User: How does a small protein hold on to a surface crowded with arginine and lysine, whose long, charged side chains are flexible and at home in water? That is the problem at this site on a FLYWCH-type domain-containing protein from Trichinella.

The target is: MAADLHLVLNNRNKYNLVYEGRVHNLRHTNFEDKQWVCQRVRSGCRGTVYTNLEVNTVLRSTPHSETCTADESVLYRIEKRNTLKRRAGEETKTVPQIYGEECNCASTSLETAGQFPTYKKVKAAMYRSRAKRFPPTASNTPAAGNSSSEKSKAAINTTRLL

The starting 69-residue minibinder is: SQLDRLDRFYDLVEDYIDQGDPEAARYMDIYEFVYRERRPGRSFEALAEEYARREGPERAAEMRRLLAR

Predicted complex (target, then binder):
């Protein structure tokens, strides 16, 4: 049976592994395998997945804690947030317009209509992505761009959170 | 640096969102307050003290813990 392994980019452009409805961070890579540790390790989950270097085969795994419930929609929500971030950084449409379009598209499927991320949970990600497109400095963050300053109008694609 | 700490704070909030933490929206509100109200010469501790006055000592303690990461 083919392994259901999915790599998704995180906020630092590193990959996380989604496997069996849980998110894992890369802890270690050696010459034979990669060790992925459950994101909930801080809450006491000991779930771990070992994959080959290509991340297409599970070599072994340890179980998640009893309180670490699988979330079958987490992959979908992360992938949609990444799509929203990409569009916010590439397009001239407003962030609310981009969100509305993607949300409306998702609502045409009963399986996904209730799983689309809420605007509050993706708004900052979208504005942060847009601000990187037009920064005056390399360390600019999206939350600064929610200002109504007249000087920031020239950077329309950096319209910001708050 | 303070900018690095703010970026780590944002990353932590995204992790809570991905974990389905029921408090993730509140953590995002805290992040947005810190980002919006920071300015040169104003420490994160000063922001936490202002947040304590607005939202109470428990919410300010949350902010301090999240920023300490």

Model: It has to compensate for the water it displaces, through charge pairing, hydrogen bonds or packing. Every structure and outcome here is computed, and none has been confirmed by experiment. Each step mutates the binder and is compared with the baseline, the best design so far.

User: Were the binder to carry Glu49Arg+Arg69Gln, how would it fare?

Model: Likely better than the start, and the pair enters the baseline. Arg69, at the binder's end, lies against target Arg42, whereas Gln69 only grazes it. Relief of like-charge repulsion is plausible, though position 49 changes too, with no lasting target contact before or after.

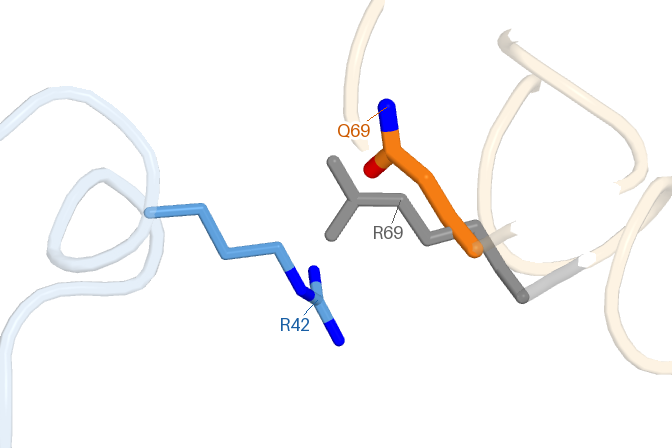
Arg69Gln near target Arg42, with the old side chain gray, the new one orange and target residues blue. The close-ups each come from a single predicted structure, whose polar contacts are dashed; the text counts only contacts that most of the models share.

User: Is Gly20Glu+Tyr35Ile favourable or unfavourable for binding?

Model: Strongly unfavourable, by prediction. In a binder loop, Glu20 gains salt bridges to target Arg77 and Lys121 but approaches target Asp71. In helix 2, Ile35 loses the tyrosine's hydrogen bond to the backbone of target Thr159, and the binder shifts. New salt bridges alone do not guarantee a gain.

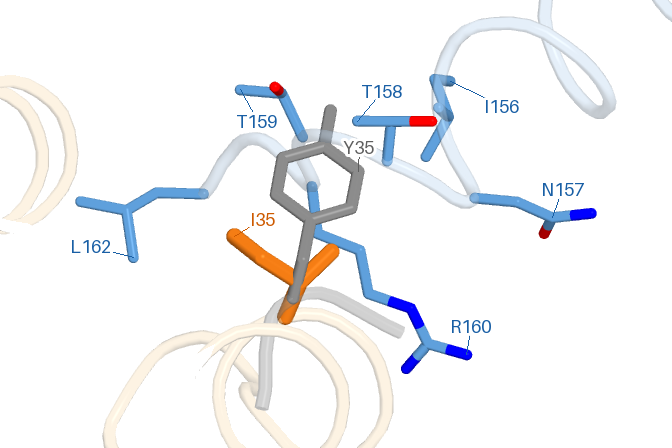
Tyr35Ile beside target Thr158, Thr159 and Arg160.

User: Does Gln19Glu+Tyr35Arg affect binding?

Model: It seems to: predicted binding weakens greatly. Position 19, in helix 1, leaves target Arg40 for Asn16, Val23 and Gln39, while position 35 trades target Thr159 for Ala124. The binder moves and its Tyr10 loses contacts, with neither mutation separately to blame.

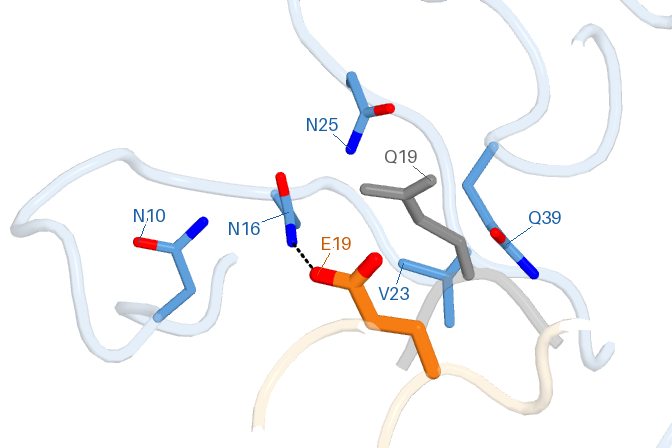
Gln19Glu near target Asn16, Val23 and Gln39, with the old binder overlaid on the new pose.

User: If the Tyr10Glu variant were made, would it lose grip?

Model: No, its grip is predicted to tighten, and Glu10 is carried forward. In helix 1, the tyrosine rests against target Asn11, Ala124, Ala125 and Arg128. Glutamate gives up some packing and a hydrogen bond to the Ala125 backbone, but hydrogen-bonds to Asn11 and forms salt bridges with target Lys85 and Arg128. As the binder resettles, its Asp7 reaches target Lys132. An acid apparently suits this spot between positive charges better than an aromatic ring.

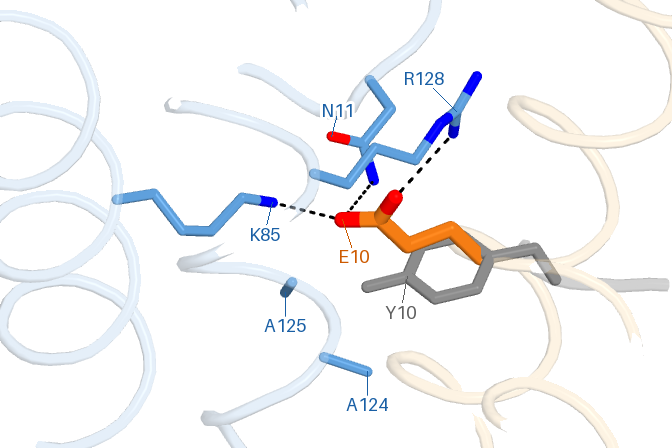
Tyr10Glu among target Asn11, Lys85, Ala124, Ala125 and Arg128.

User: Assuming Ile17Arg+Asp18Asn were built, would it beat the baseline?

Model: Probably not; it is predicted to fall far short. In the baseline's helix 1, Ile17 leans on target Lys121 and Asp18 pairs with target Arg81. The variant cannot be placed reliably, but adding a positive charge near lysine while removing an acid plausibly spoils the match.

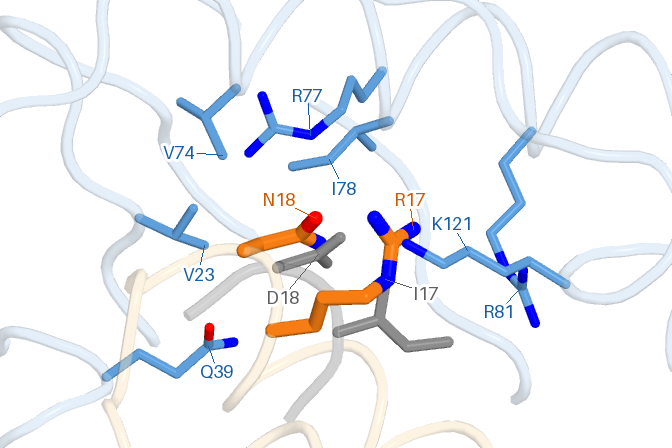
Ile17Arg+Asp18Asn near target Ile78, Arg81 and Lys121.

User: Does Glu32Arg+Arg39Trp improve or worsen binding?

Model: It worsens predicted binding sharply. Glu32, in helix 2, pairs with target Lys123, which arginine might repel, while the binder's loop residue Arg39 has no stable contact. No dependable pose emerges to show what replaces that pairing.

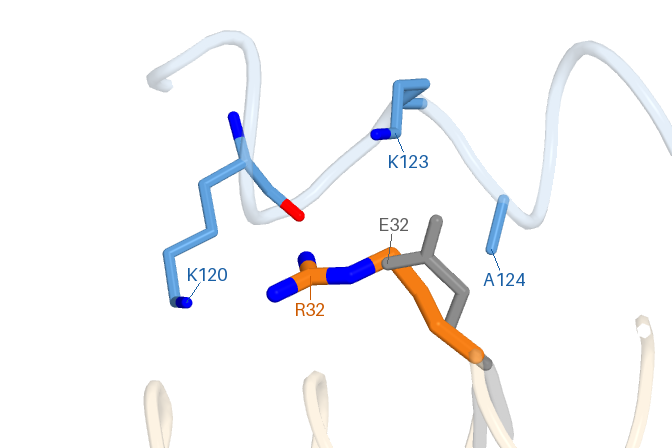
Glu32Arg near target Lys120, Lys123 and Ala124, with the variant overlaid on the earlier pose.

User: How would a binder carrying Leu12Ala+Glu14Asp fare?

Model: Far worse than the baseline, the prediction suggests. Glu14, in helix 1, bridges to target Arg81 and Lys85; the shorter aspartate keeps Arg81 but loses Lys85. Reach may therefore matter. Position 12 has no regular target contact either way, although trimming it could affect the binder's own packing.

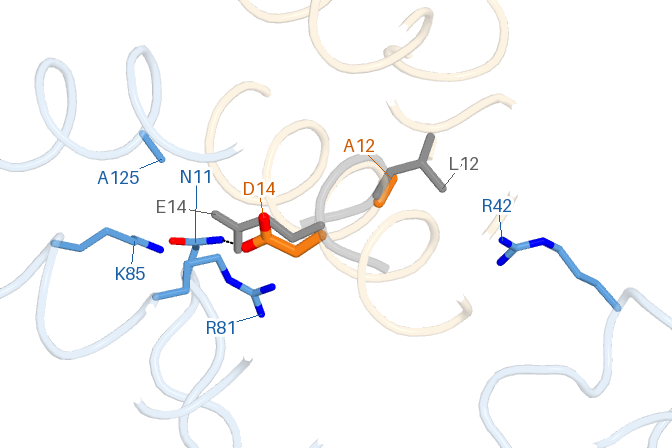
Leu12Ala+Glu14Asp with target Asn11, Arg42, Arg81 and Lys85.

User: Is Arg8Gln+Met28Ser favourable or unfavourable?

Model: Unfavourable, as modelled. Gln8, in helix 1, still touches target Arg12 without the like charge, but Ser28, in helix 2, loses methionine's contact with target Lys121. The pose shifts, and the lost packing may outweigh any electrostatic relief.

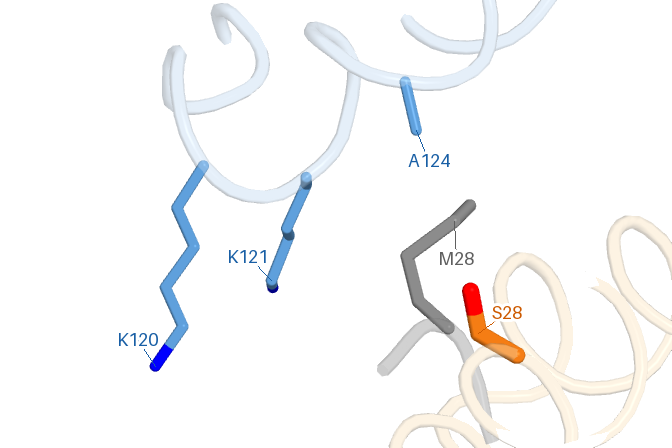
Met28Ser near target Lys120, Lys121 and Ala124.

User: Tell me whether Arg8Tyr+Glu14Asp affects binding.

Model: It seems to: computed binding weakens. Tyr8 stays against target Arg12, and Asp14 again misses target Lys85 as the binder shifts. The repeated loss supports a need for glutamate's length, though Glu14Asp is not isolated in either pair.

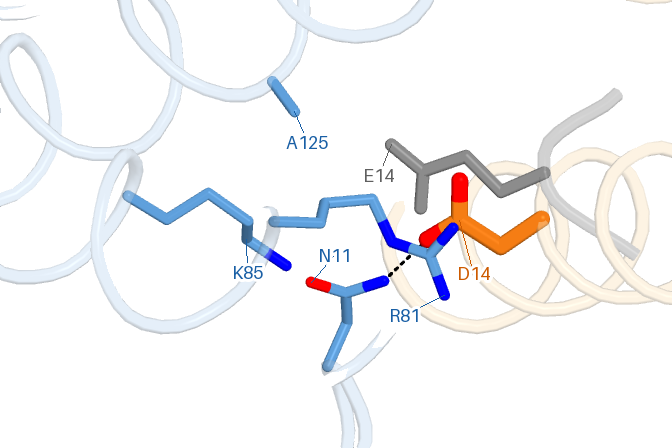
Glu14Asp near target Asn11, Arg81 and Lys85.

User: Would Asp11Tyr+Glu32Gln lose grip on the target?

Model: Yes, its predicted grip loosens greatly. Binder Asp11, in helix 1, hydrogen-bonds to the side chain and backbone of target Asn11 and pairs with target Arg12. Bulky, neutral tyrosine is unlikely to reproduce that, and Gln32 cannot form a salt bridge with target Lys123. The variant's placement is too uncertain to confirm either cause.

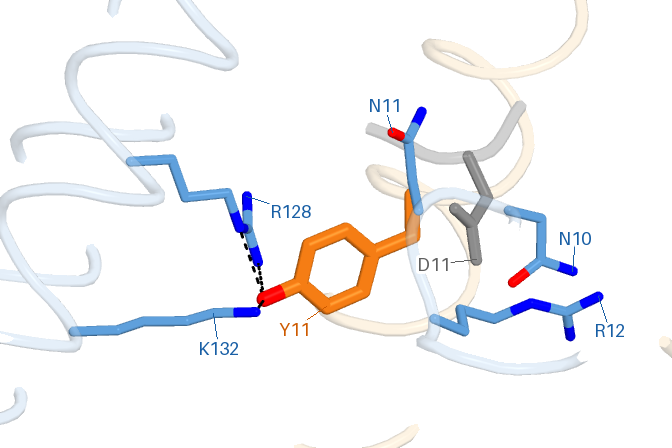
Asp11Tyr beside target Asn10, Asn11 and Arg12.

User: If built, would Leu3Pro+Leu12Phe beat the baseline?

Model: Probably not; it is expected to fall far short. Position 3 loses a glancing contact with target Arg128, and Phe12 merely brushes target Arg12. The binder shifts, breaking its Asp7 salt bridges to target Arg128 and Lys132. Proline might disturb the start of helix 1, or phenylalanine's bulk might be responsible.

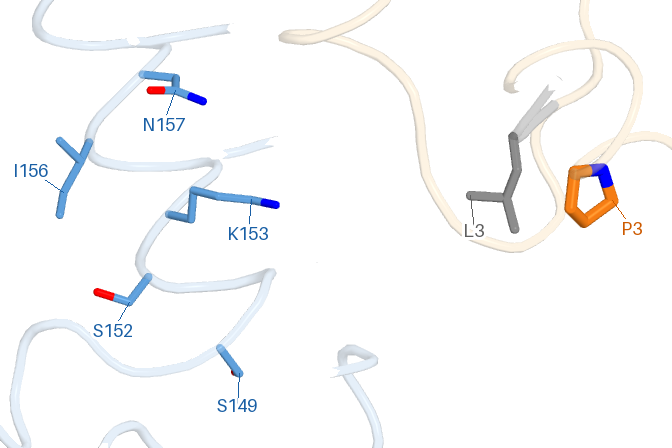
Leu3Pro near target Ser152, Lys153 and Ile156.

User: Can you tell me whether Asp11His+Asp15Thr improves or worsens binding?

Model: It worsens it, in the prediction. His11 keeps a hydrogen bond to target Asn11 but loses the backbone bond and the salt bridge to target Arg12. One helical turn along, Thr15 touches target Gln39 without aspartate's hydrogen bond. Simple contact seems a poor substitute for these polar bonds.

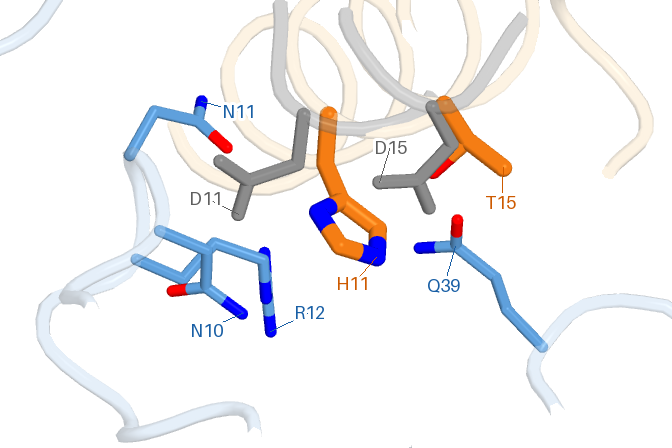
Asp11His+Asp15Thr with target Asn10, Asn11, Arg12 and Gln39.

User: Were the binder to carry Leu3Glu+Tyr31Glu, how would it fare?

Model: Likely better, by prediction, and both mutations join the baseline. Where leucine only skims target Arg128, Glu3 makes a salt bridge and a backbone hydrogen bond. Glu31, in helix 2, loses tyrosine's hydrogen bond to that arginine but stays against target Ala124. In the shifted pose, binder Met28 meets target Lys120 and binder Tyr35 meets target Ala124. The new charge pair is a plausible contributor, but the credit cannot be divided.

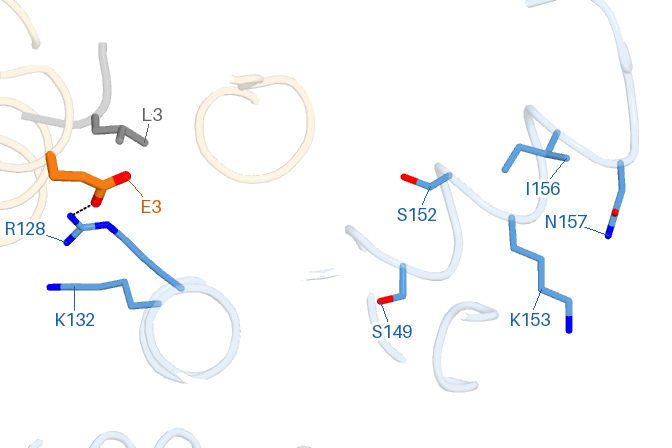
Leu3Glu with target Arg128, Lys132 and Lys153.

User: Is Glu10Tyr+Arg36Glu favourable or unfavourable?

Model: Unfavourable, as computed. The restored tyrosine lies against target Arg128 but forfeits the salt bridges to it and to Lys85. The binder shifts, and its Glu3 and Asp7 also lose their bridges to Arg128. Position 36, in helix 2, has no persistent contact in either form, so suspicion falls on position 10.

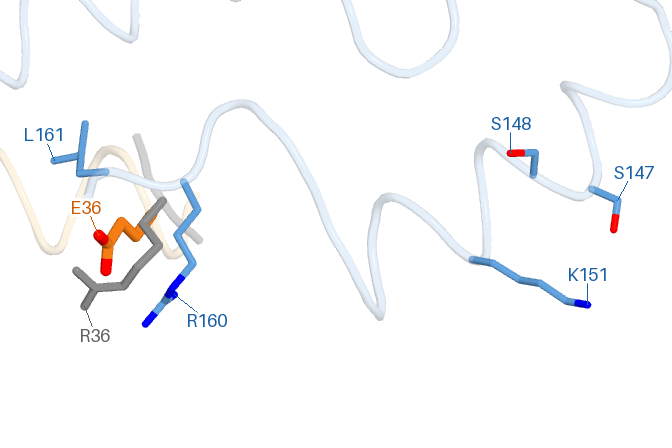
Arg36Glu near target Lys151, Arg160 and Leu161.

User: Does Arg8Trp+Glu32Gln affect binding?

Model: It seems to: modelled binding becomes much weaker. The binder docks differently, with position 8 leaving target Arg12 for Asn25, Leu26 and Arg27, and position 32 losing its faint contacts. The large ring may favour another patch, though the lost charge could also contribute.

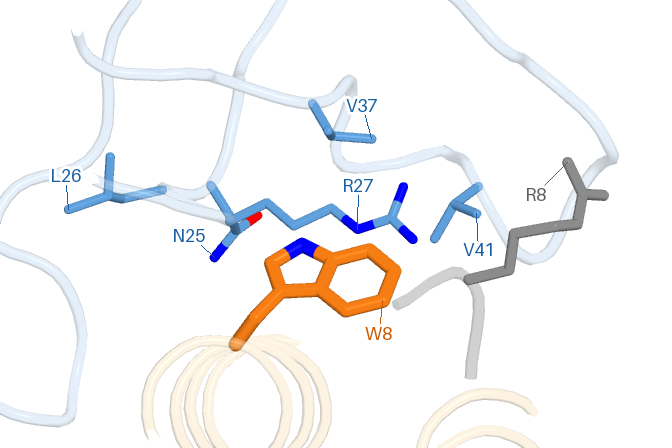
Arg8Trp near target Asn25, Leu26 and Arg27, with the old binder overlaid on the new pose.

User: If Asp18Glu+Glu32Asn were made, would it lose grip?

Model: Yes, its grip is expected to loosen greatly. Glu18 retains target Ile78 and Arg81 and adds a salt bridge to Arg77, while position 32 remains in only light contact. However, the binder shifts, and its Glu3 and Asp7 lose their bridges to target Arg128. A gain at one end of helix 1 may come at the other end's expense.

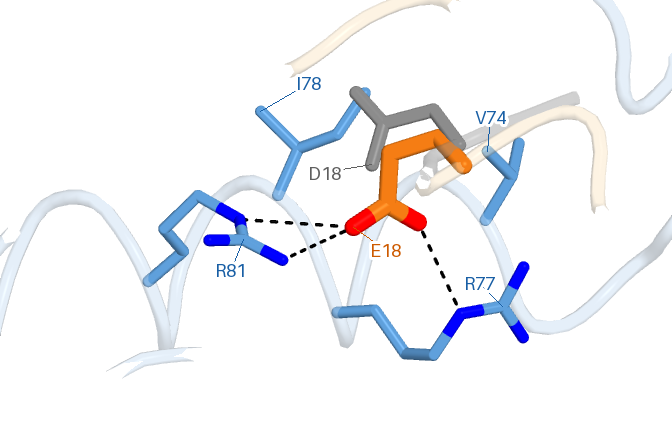
Asp18Glu among target Val74, Arg77, Ile78 and Arg81.

User: Assuming Asp11Tyr+Asp29Asn were built, would it beat the baseline?

Model: Probably not; the prediction puts it far behind. Asp29, in helix 2, only grazes target Lys120, so losing Asp11's bonds to target Asn11 and Arg12 seems the likelier cause. As with the earlier Tyr11 variant, no trustworthy pose is available to check.

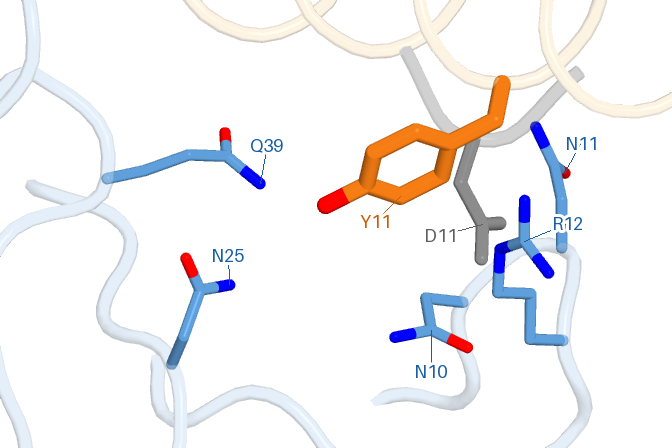
Asp11Tyr with target Asn10, Asn11, Arg12 and Gln39.

User: Does Arg36Glu alone improve or worsen binding?

Model: Neither; it looks neutral in the prediction, and the baseline stays. Arg36 has no settled partner, and Glu36 scarcely reaches target Arg160. This points to Glu10Tyr as the cause of the earlier loss when the two were paired.

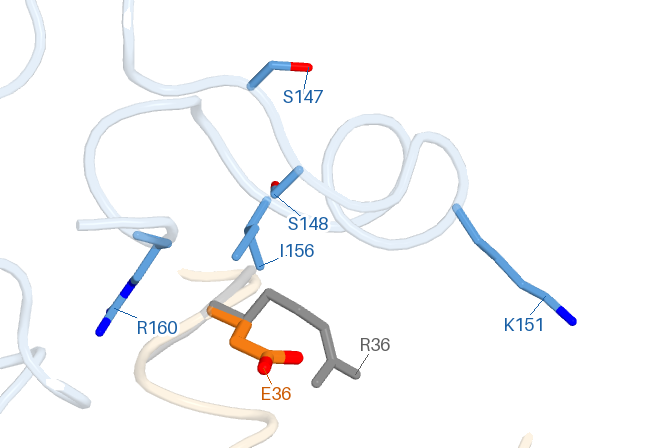
Arg36Glu near target Lys151, Ile156 and Arg160.

User: Which design comes out best overall?

Model: The one carrying Leu3Glu+Tyr10Glu+Tyr31Glu+Glu49Arg+Arg69Gln. It is predicted to bind far better than the start, with a confidently modelled interface.

Its sequence is: SQEDRLDRFEDLVEDYIDQGDPEAARYMDIEEFVYRERRPGRSFEALAREYARREGPERAAEMRRLLAQ

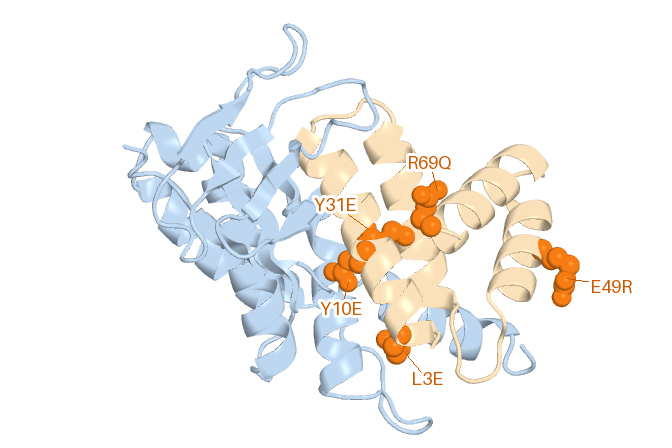
The whole final complex, with the target pale blue, the binder pale orange and side chains that differ from the start as orange spheres.

User: What does this target want from a binder?

Model: The predictions favour an acidic face along helix 1. Binder Glu3, Asp7 and Glu10 gather around target Arg128, with Asp7 also reaching Lys132 and Glu10 reaching Lys85. Binder Asp11 engages target Asn11 and Arg12, Glu14 spans target Arg81 and Lys85, Asp15 hydrogen-bonds to target Gln39, and Asp18 pairs with target Arg81. Length appears to matter alongside charge, with glutamate preferred at 14 and aspartate at 18, although that evidence comes from paired mutations.

Beside this face, the favoured design keeps hydrophobic Ile17 and Met28 against target Lys121, rests Glu31 and Tyr35 on target Ala124, and has neutral Gln69 in place of an arginine near target Arg42. Glu32 is prudent to keep: every pair replacing it fares far worse, though its light final contacts do not explain why. The predictions argue against aromatic rings at 10 or 11 and, less certainly, against proline at 3, tryptophan at 8 and arginine at 17. They also disfavour new contacts that come at the cost of helix 1's existing salt bridges.